# An antibody at an arginine and its neighboring hydrophobic patch

An arginine projected from a strand of the target, a DUF448 domain-containing protein from Chloroflexota, offering an antibody both a positive charge and a long side chain to lean against. Beside it lay a valine-rich patch and a helical surface bearing polar residues. All structures and binding outcomes described here were computational predictions, and none was measured.

Target sequence: MVNQQQTHQKHIPERSCVVCRTKAPKRSLTRLVVIDGELHIDPSGKMKGRGAYLCQNDGCWERAMKTNVLNHALKVTLTDDSRQRLSEAMPSS

Starting antibody Fv: VH: EVQLVQSGAEVKKPGSSVKVSCKASGGSFRGYDYNWVRQAPGQGLEWMGGIILIYDGTNYAQKFQGRVTITADESTSTAYMELSSLRSEDTAVYFCARGGRPPDEGFAIWGQGTMVTVSS VL: QSVLTQPPSASGTPGLRVTISCSGSSSNIGSLSVNWYQHLPGTAPKLLIHSDNKRPSGVPDRFSGSKSGTSASLAISGLQSEDEADYYCAADDYKVGTTVFGGGTKLTVL

Folding the sequences together gives this model.
Amino acid sequence: MVNQQQTHQKHIPERSCVVCRTKAPKRSLTRLVVIDGELHIDPSGKMKGRGAYLCQNDGCWERAMKTNVLNHALKVTLTDDSRQRLSEAMPSS
Amino acid sequence: EVQLVQSGAEVKKPGSSVKVSCKASGGSFRGYDYNWVRQAPGQGLEWMGGIILIYDGTNYAQKFQGRVTITADESTSTAYMELSSLRSEDTAVYFCARGGRPPDEGFAIWGQGTMVTVSS
Amino acid sequence: QSVLTQPPSASGTPGLRVTISCSGSSSNIGSLSVNWYQHLPGTAPKLLIHSDNKRPSGVPDRFSGSKSGTSASLAISGLQSEDEADYYCAADDYKVGTTVFGGGTKLTVL
């Protein structure tokens, strides 16, 4: 009988959506990062800074816009420009 | 069902610190945000700050910035609020409250409150 | 002065309707969700309305919330003596970066 060996394939990194708290593969989430007090969308996942993640469900994006959850997660007070940038990046509605 | 149980009443002198605990029991802890709200005698509700556990993210009202520290211990399912450099106007009932999931659903679950009296 | 402005008191007649107003700004009520709390002295506050107009489970449907521009309103229909309490609106404010409560309204049922 052949012994089965564990594969070397490793885990895909997961993160939690800041709104719904559901874990998902990092690449399926949109990373938001604060640089010099301004929010940026980070498609590469490689921009330096404190980040938060949103899933592509536009309900989560709308709810993120209705509270200070991003301010808390990013430890920053978001500007009007940052909020406008987030609104413009919302997945298609 | 989740309950938030706070530490007992405290009497403190001006200039000292107080640390109030808020233990979550009967449910999950990490997936939620915990907030601290106080009410001084004859006054309204006043938000002091909160913590979002999955990001270890804190946010404080400007009035308390530099005097308040909010922390959590996941191993005991307990949130803490520490207020330093106490003054007589810090005499109040201090509540912990659990934020919603999603966060726009307000504070549905509250602790029983902790009376803190600051007097010489 | 509270960032969110409420009348300090209101009164209503049993069986009738009363409304409690909450006035804010574009950085709070105008853009972010409004919640309402009932507070009986000596107890913890109780969530009545979240997300502008949603009732949590267990809140009677005679409580309703609405919002227009930078103002919000709590309505209580079929007013009962047990509704006598303090009522607070609350919202986040994205420019201040905090949660803010209104000053509260003491409701008397006559």

Numbering is sequential along each chain, and residues without a heavy-chain or light-chain label belong to the target. The arginine, R21, formed a salt bridge with heavy-chain D33. The heavy chain also covered V18, V19 and V69, while the light chain met K66, N68 and D80. Each mutant was made from and compared with the parent sequence, the best design up to that point.

## The valine patch and its borders

The first mutant combined heavy-chain G57D and P103V. The glycine had grazed H72 and K75, and the proline, in CDR-H3, had rested on V19, T67 and V69. Computed binding went down sharply. No reliable pose emerged, so contacts could not show which edit was responsible.

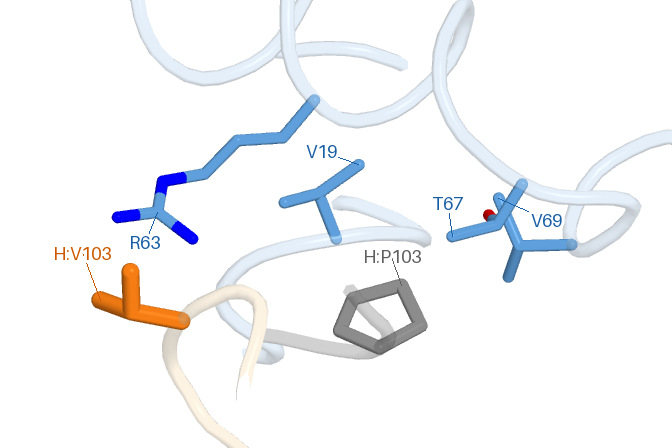
Heavy-chain P103V is overlaid on the parent pose near V19, R63, T67 and V69, with the old side chain gray, the new one orange and target residues blue. Dashes in these pictures mark polar contacts in a single prediction; the discussion ignores those that don't recur across predictions.

Heavy-chain P103L and D104T changed the same proline and the adjacent aspartate, which had formed a salt bridge with R63. This mutant came out behind in the prediction. Its pose was uncertain, but losing both a rigid ring and a complementary charge may have unsettled the loop.

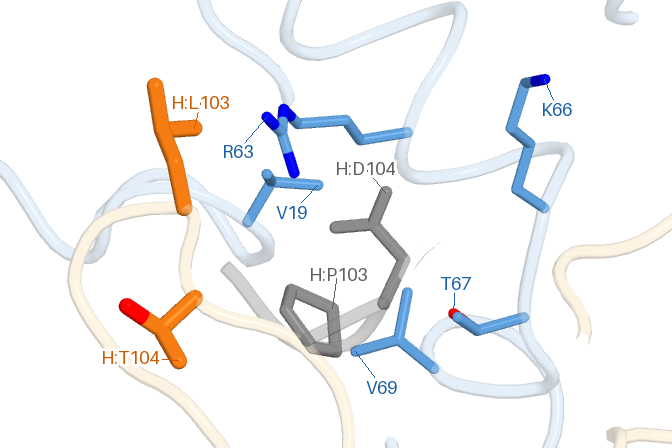
Heavy-chain P103L and D104T are overlaid on the parent pose beside V19, R63, T67 and V69.

Heavy-chain Y55F was paired with light-chain D92E. The tyrosine had touched V18, A52 and A73 and hydrogen-bonded to the backbones of S16 and Y53; the aspartate had met T67 and bonded to the N68 backbone. The pair was far inferior by the score, and no dependable structure explained why.

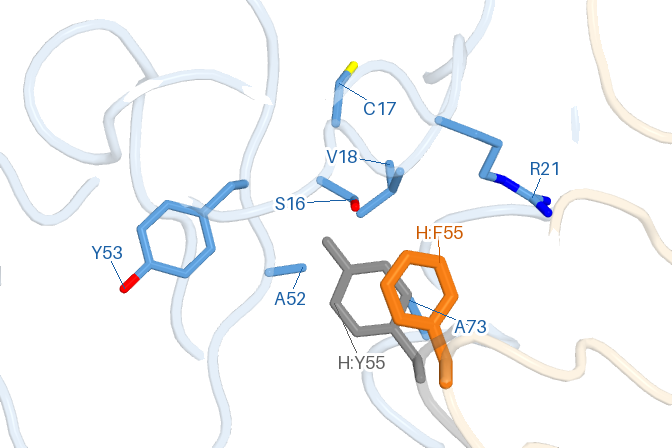
Heavy-chain Y55F is shown among S16, V18, A52, Y53 and A73.

Heavy-chain P102Y replaced a proline lying against R63, while light-chain Y94K replaced a tyrosine that bonded to D80 and touched R83. Computed binding went up, and both edits entered the parent sequence. The new tyrosine reached V19 and C20 as well as R63, and the lysine stayed against R83. Broader packing may have outweighed the loss of the light chain's bonds to D80 and of heavy-chain R101's contacts with C20 and R21, though neither edit was tested alone.

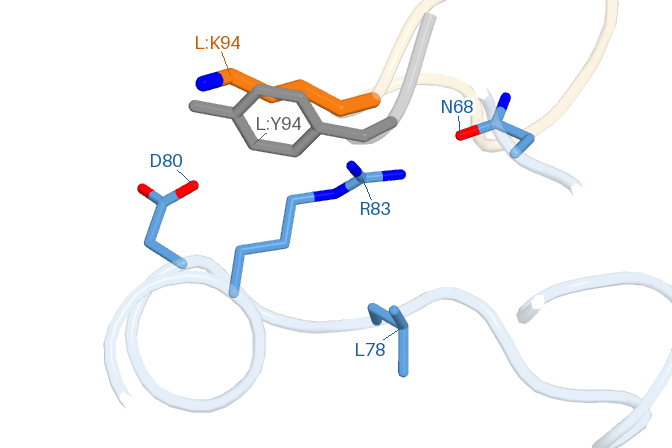
Light-chain Y94K appears with N68, L78, D80 and R83.

## CDR-H2 at the strand, the light chain at the helices

Heavy-chain I54F enlarged a CDR-H2 residue that leaned on R21. The mutant came out far behind in the prediction. The ring added contact with S16, but neighboring heavy-chain Y55 lost its hold on S16, R50 and A52, suggesting that the added bulk displaced it.

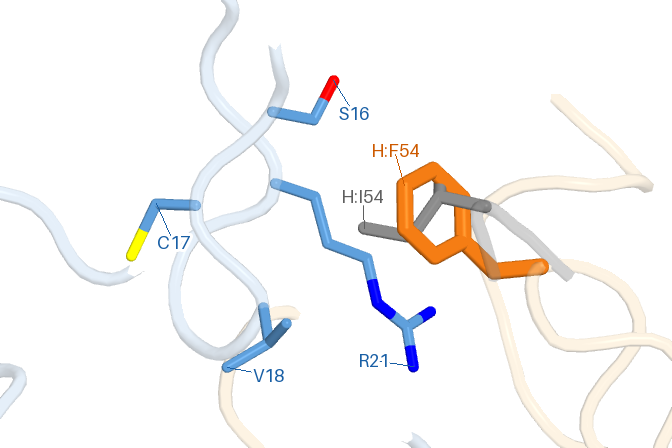
Heavy-chain I54F is drawn beside S16, C17, V18 and R21.

Heavy-chain I54F was then combined with light-chain D92E, which lengthened the CDR-L3 acid lying against T67 and N68. This mutant was superior by the score and became the parent sequence. The glutamate kept the bond to the N68 backbone. Heavy-chain Y55 lost the same contacts as before, but now bonded to the V18 backbone and reached V69 and H72. Only the glutamate distinguished this mutant from the previous one, so its extra reach may have let the antibody settle differently around the phenylalanine.

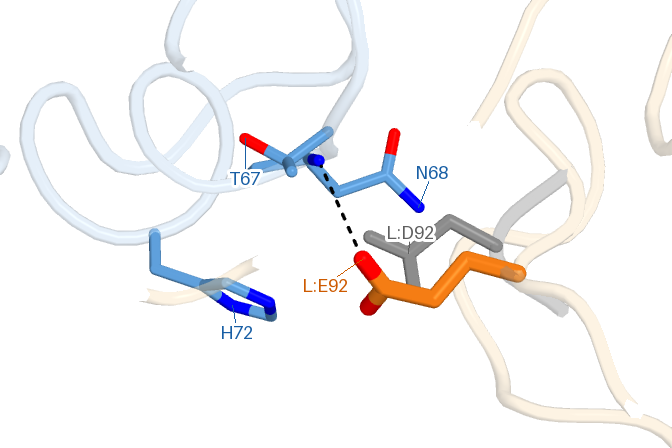
Light-chain D92E is shown with T67, N68 and H72.

Heavy-chain G31R altered a glycine whose backbone bonded to R21, and light-chain L32M altered a leucine resting on K66 and T67. Computed binding held about level, and neither edit was kept. Both new residues reproduced the old contacts.

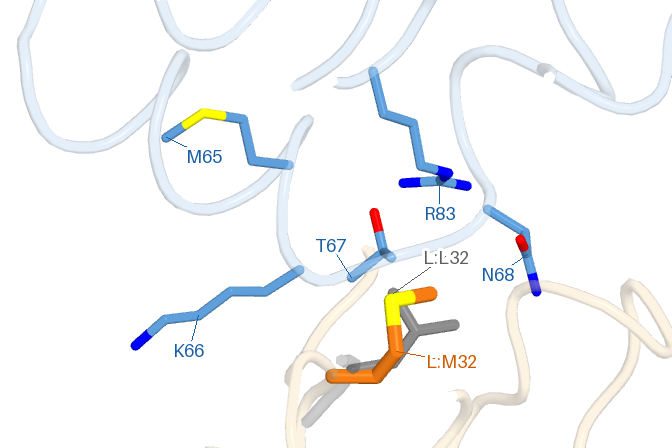
Light-chain L32M appears beside M65, K66, T67 and N68.

Light-chain S33R and E92D changed a serine joined to K66 by a backbone hydrogen bond and the glutamate at N68. Computed binding went down steeply. Although the arginine gained a salt bridge with E62 and the aspartate still held N68, heavy-chain Y55 lost its bonds to V18 and K75 and its contact with V69. This fitted the idea that the longer acid supported the new CDR-H2 arrangement, though the arginine could have shared the blame.

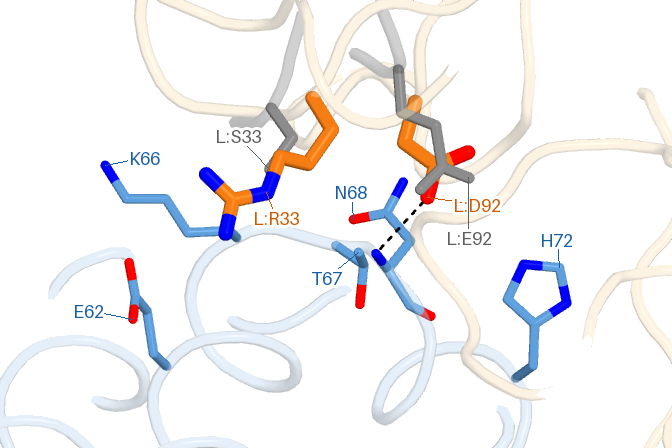
Light-chain S33R and E92D are drawn with E62, K66, T67 and N68.

Heavy-chain Y55F and D104E removed the hydroxyl from the tyrosine at V18 and lengthened the acid paired with R63. The result was far inferior by the score. The antibody could not be placed with confidence, leaving the cause unresolved.

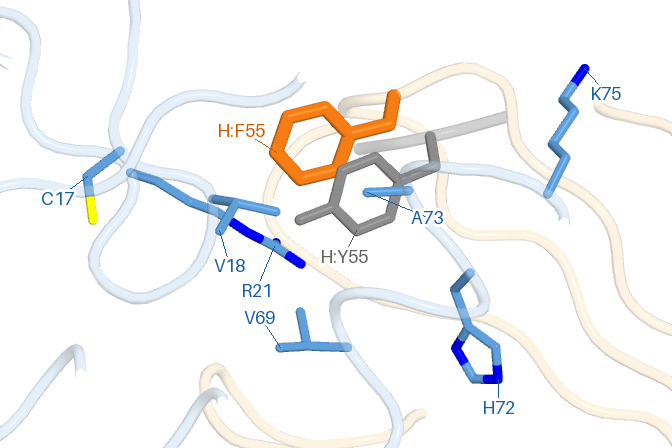
Heavy-chain Y55F is shown amid V18, V69, H72, A73 and K75.

Light-chain S31T added a methyl group to a CDR-L1 serine that only brushed M65 and K66. The prediction was essentially a tie, and the serine stayed. Threonine remained just as peripheral.

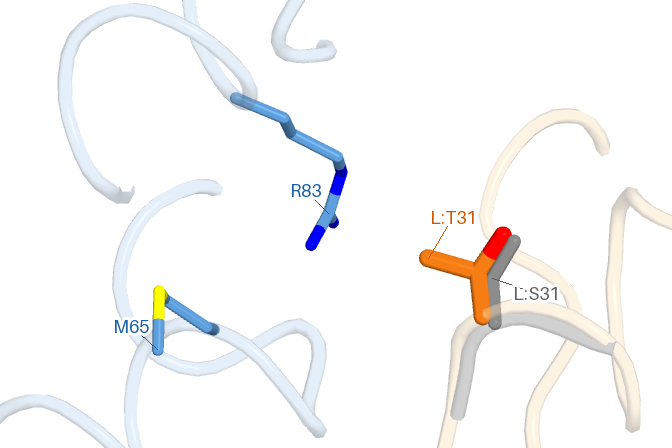
Light-chain S31T appears with M65 and R83.

Light-chain G97N put an amide on a CDR-L3 glycine that had scarcely reached N68 and H72. It came out ahead in the prediction and was carried forward. The asparagine hydrogen-bonded to N68 and N71 and lay against the latter. Amides both donate and accept hydrogen bonds, which probably suited these two target asparagines.

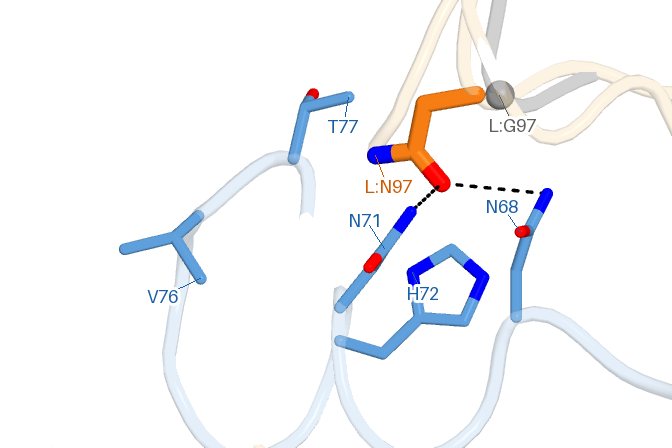
Light-chain G97N is drawn near N68, N71 and H72.

## The CDR-H3 tip and the rim at H72

Heavy-chain P103A trimmed the proline on V19, T67 and V69, while light-chain D93Y replaced a residue that bonded to N68 through its backbone. The mutant fell far behind in the prediction. The tyrosine kept that bond. Alanine gained a backbone bond to V19 but packed only against V69, and light-chain E92 let go of N68. Either loss could have contributed.

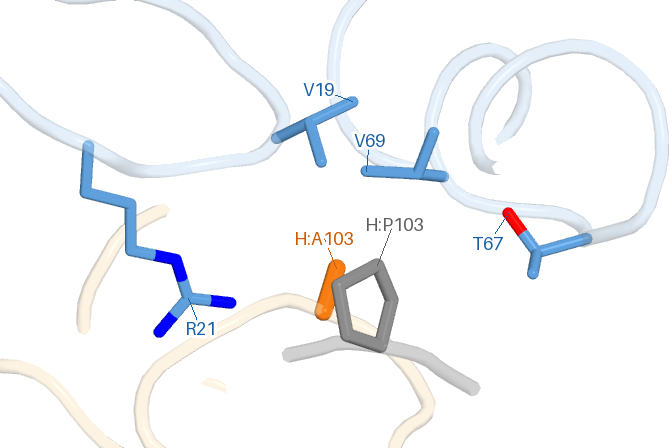
Heavy-chain P103A is shown with V19, R21, T67 and V69.

Heavy-chain Y32L and G57Y changed residues with only glancing contacts, to R21 and K75 respectively. Computed binding hardly moved, and the parent sequence stood. The new tyrosine lay against H72 and K75, while the leucine made no lasting contact and heavy-chain G31 lost its bond to R21. Gains and losses may have cancelled.

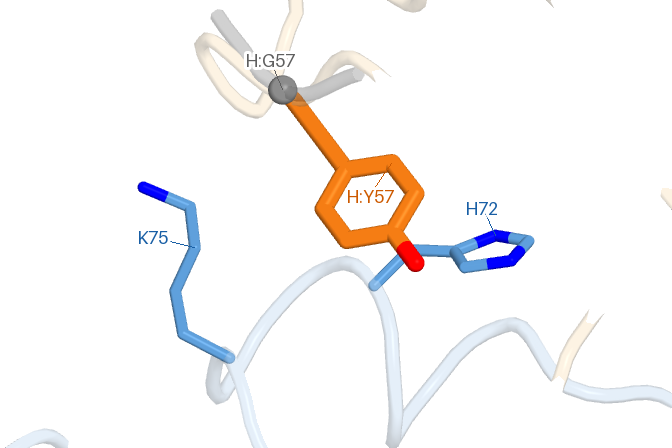
Heavy-chain G57Y appears beside H72 and K75.

Heavy-chain G57S and N59Y altered the same glycine and an asparagine that by then only skimmed H72. The mutant was about equal by the score and was set aside. The tyrosine packed against H72 and hydrogen-bonded to it, with no evident benefit.

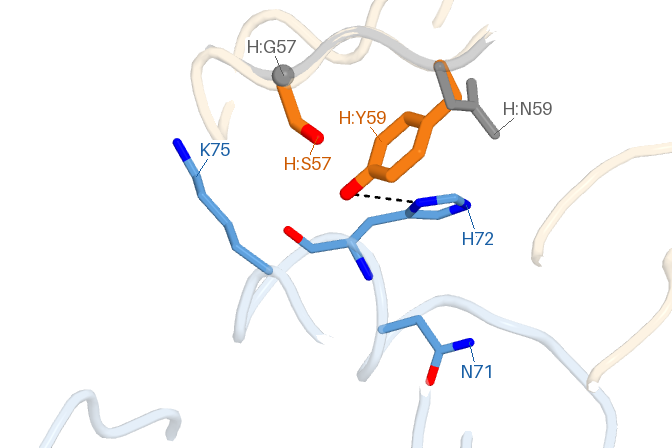
Heavy-chain N59Y and G57S are drawn with N71, H72 and K75.

Heavy-chain P103I and D104I put branched hydrocarbons in place of the proline on the valine patch and the aspartate at R63. Computed binding went down. Both isoleucines merely grazed R63, and the old packing and salt bridge were gone. Hydrophobicity apparently could not substitute for shape and charge.

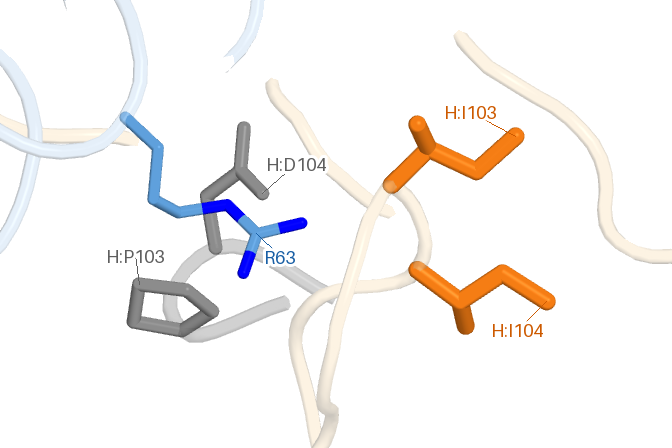
Heavy-chain P103I and D104I are shown near R63, with the parent antibody overlaid on the new pose.

Heavy-chain G57S was also tried alone, at the glycine on the fringe of K75. It finished level in the prediction and was not retained. The serine hydrogen-bonded to H72, but a bond at the rim may have done little more than replace one to water.

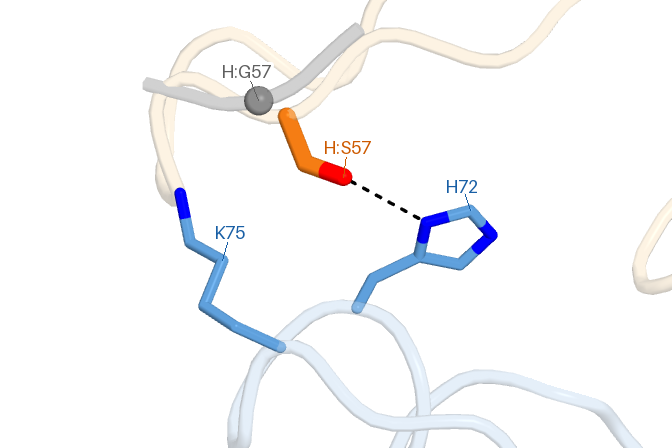
Heavy-chain G57S appears with H72 and K75.

## CDR-H1 and CDR-H2, from R21 to H72

Heavy-chain G31R and Y55F changed the glycine bonded to R21 and the tyrosine that bonded to the V18 backbone while covering V18, V69, H72 and A73. Computed binding went up, and both edits joined the parent sequence. The arginine kept the backbone bond to R21, packed against that residue and added a bond to the C20 backbone. Phenylalanine gave up the bond to V18 but preserved the ring's packing. The hydroxyl was thus dispensable here. Both edits had appeared in mutants that made no gain, so their value probably depended on the surrounding sequence.

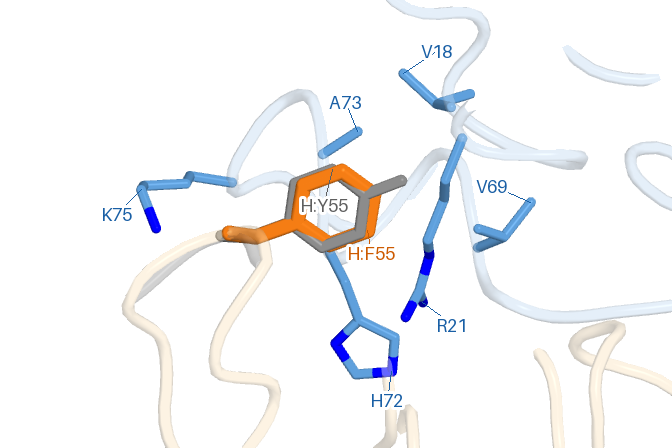
Heavy-chain Y55F is drawn among V18, V69, H72, A73 and K75.

Heavy-chain I52M exchanged an isoleucine resting on H72 for a more flexible side chain. The two were comparable by the score, and isoleucine remained. Methionine made the same contact.

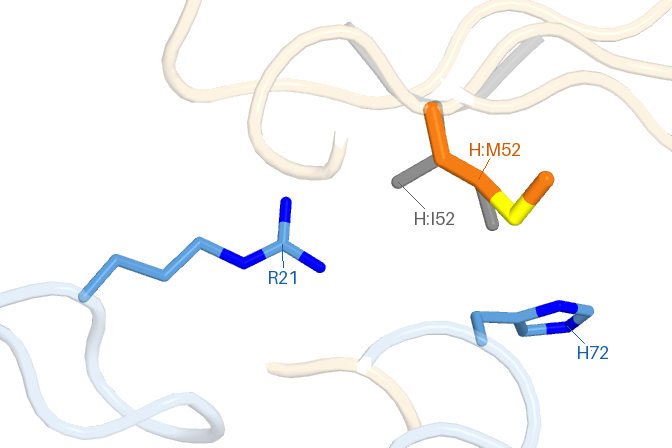
Heavy-chain I52M is shown with R21 and H72.

## What the site favored

The best design carried heavy-chain G31R, I54F, Y55F and P102Y with light-chain D92E, Y94K and G97N. It came out far ahead of the starting antibody in the prediction, with a confidently modelled interface in which light-chain K94 also formed a salt bridge with D80.

Best sequence: VH: EVQLVQSGAEVKKPGSSVKVSCKASGGSFRRYDYNWVRQAPGQGLEWMGGIILFFDGTNYAQKFQGRVTITADESTSTAYMELSSLRSEDTAVYFCARGGRYPDEGFAIWGQGTMVTVSS VL: QSVLTQPPSASGTPGLRVTISCSGSSSNIGSLSVNWYQHLPGTAPKLLIHSDNKRPSGVPDRFSGSKSGTSASLAISGLQSEDEADYYCAAEDKKVNTTVFGGGTKLTVL

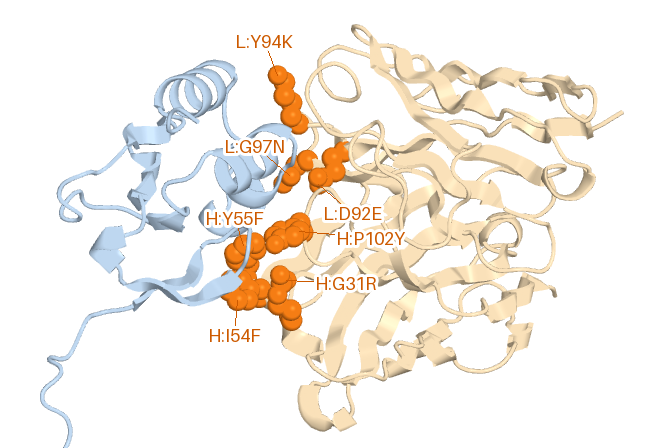
The whole complex is shown with the target pale blue, the antibody pale orange and side chains that differ from the start as orange spheres.

The predictions favored a hydrophobic center flanked by acids facing the target's arginines. Heavy-chain P103 and aromatic rings at heavy-chain 55 and 102 covered V18, V19 and V69, while heavy-chain D33 and D104 paired with R21 and R63. Heavy-chain R31 and F54 packed around R21, the phenylalanine being favored only alongside light-chain E92. On the helical side, the preference was for hydrogen-bonding partners: that glutamate for the N68 backbone, and light-chain N97 for N68 and N71.

The predictions argued against pairing heavy-chain F54 with the shorter light-chain D92, and against replacing heavy-chain P103 or D104. Every mutant that changed either of those CDR-H3 residues fell behind, although each carried two edits. Extra contacts with H72 and K75 from heavy-chain 57 and 59 brought no clear gain in computed binding.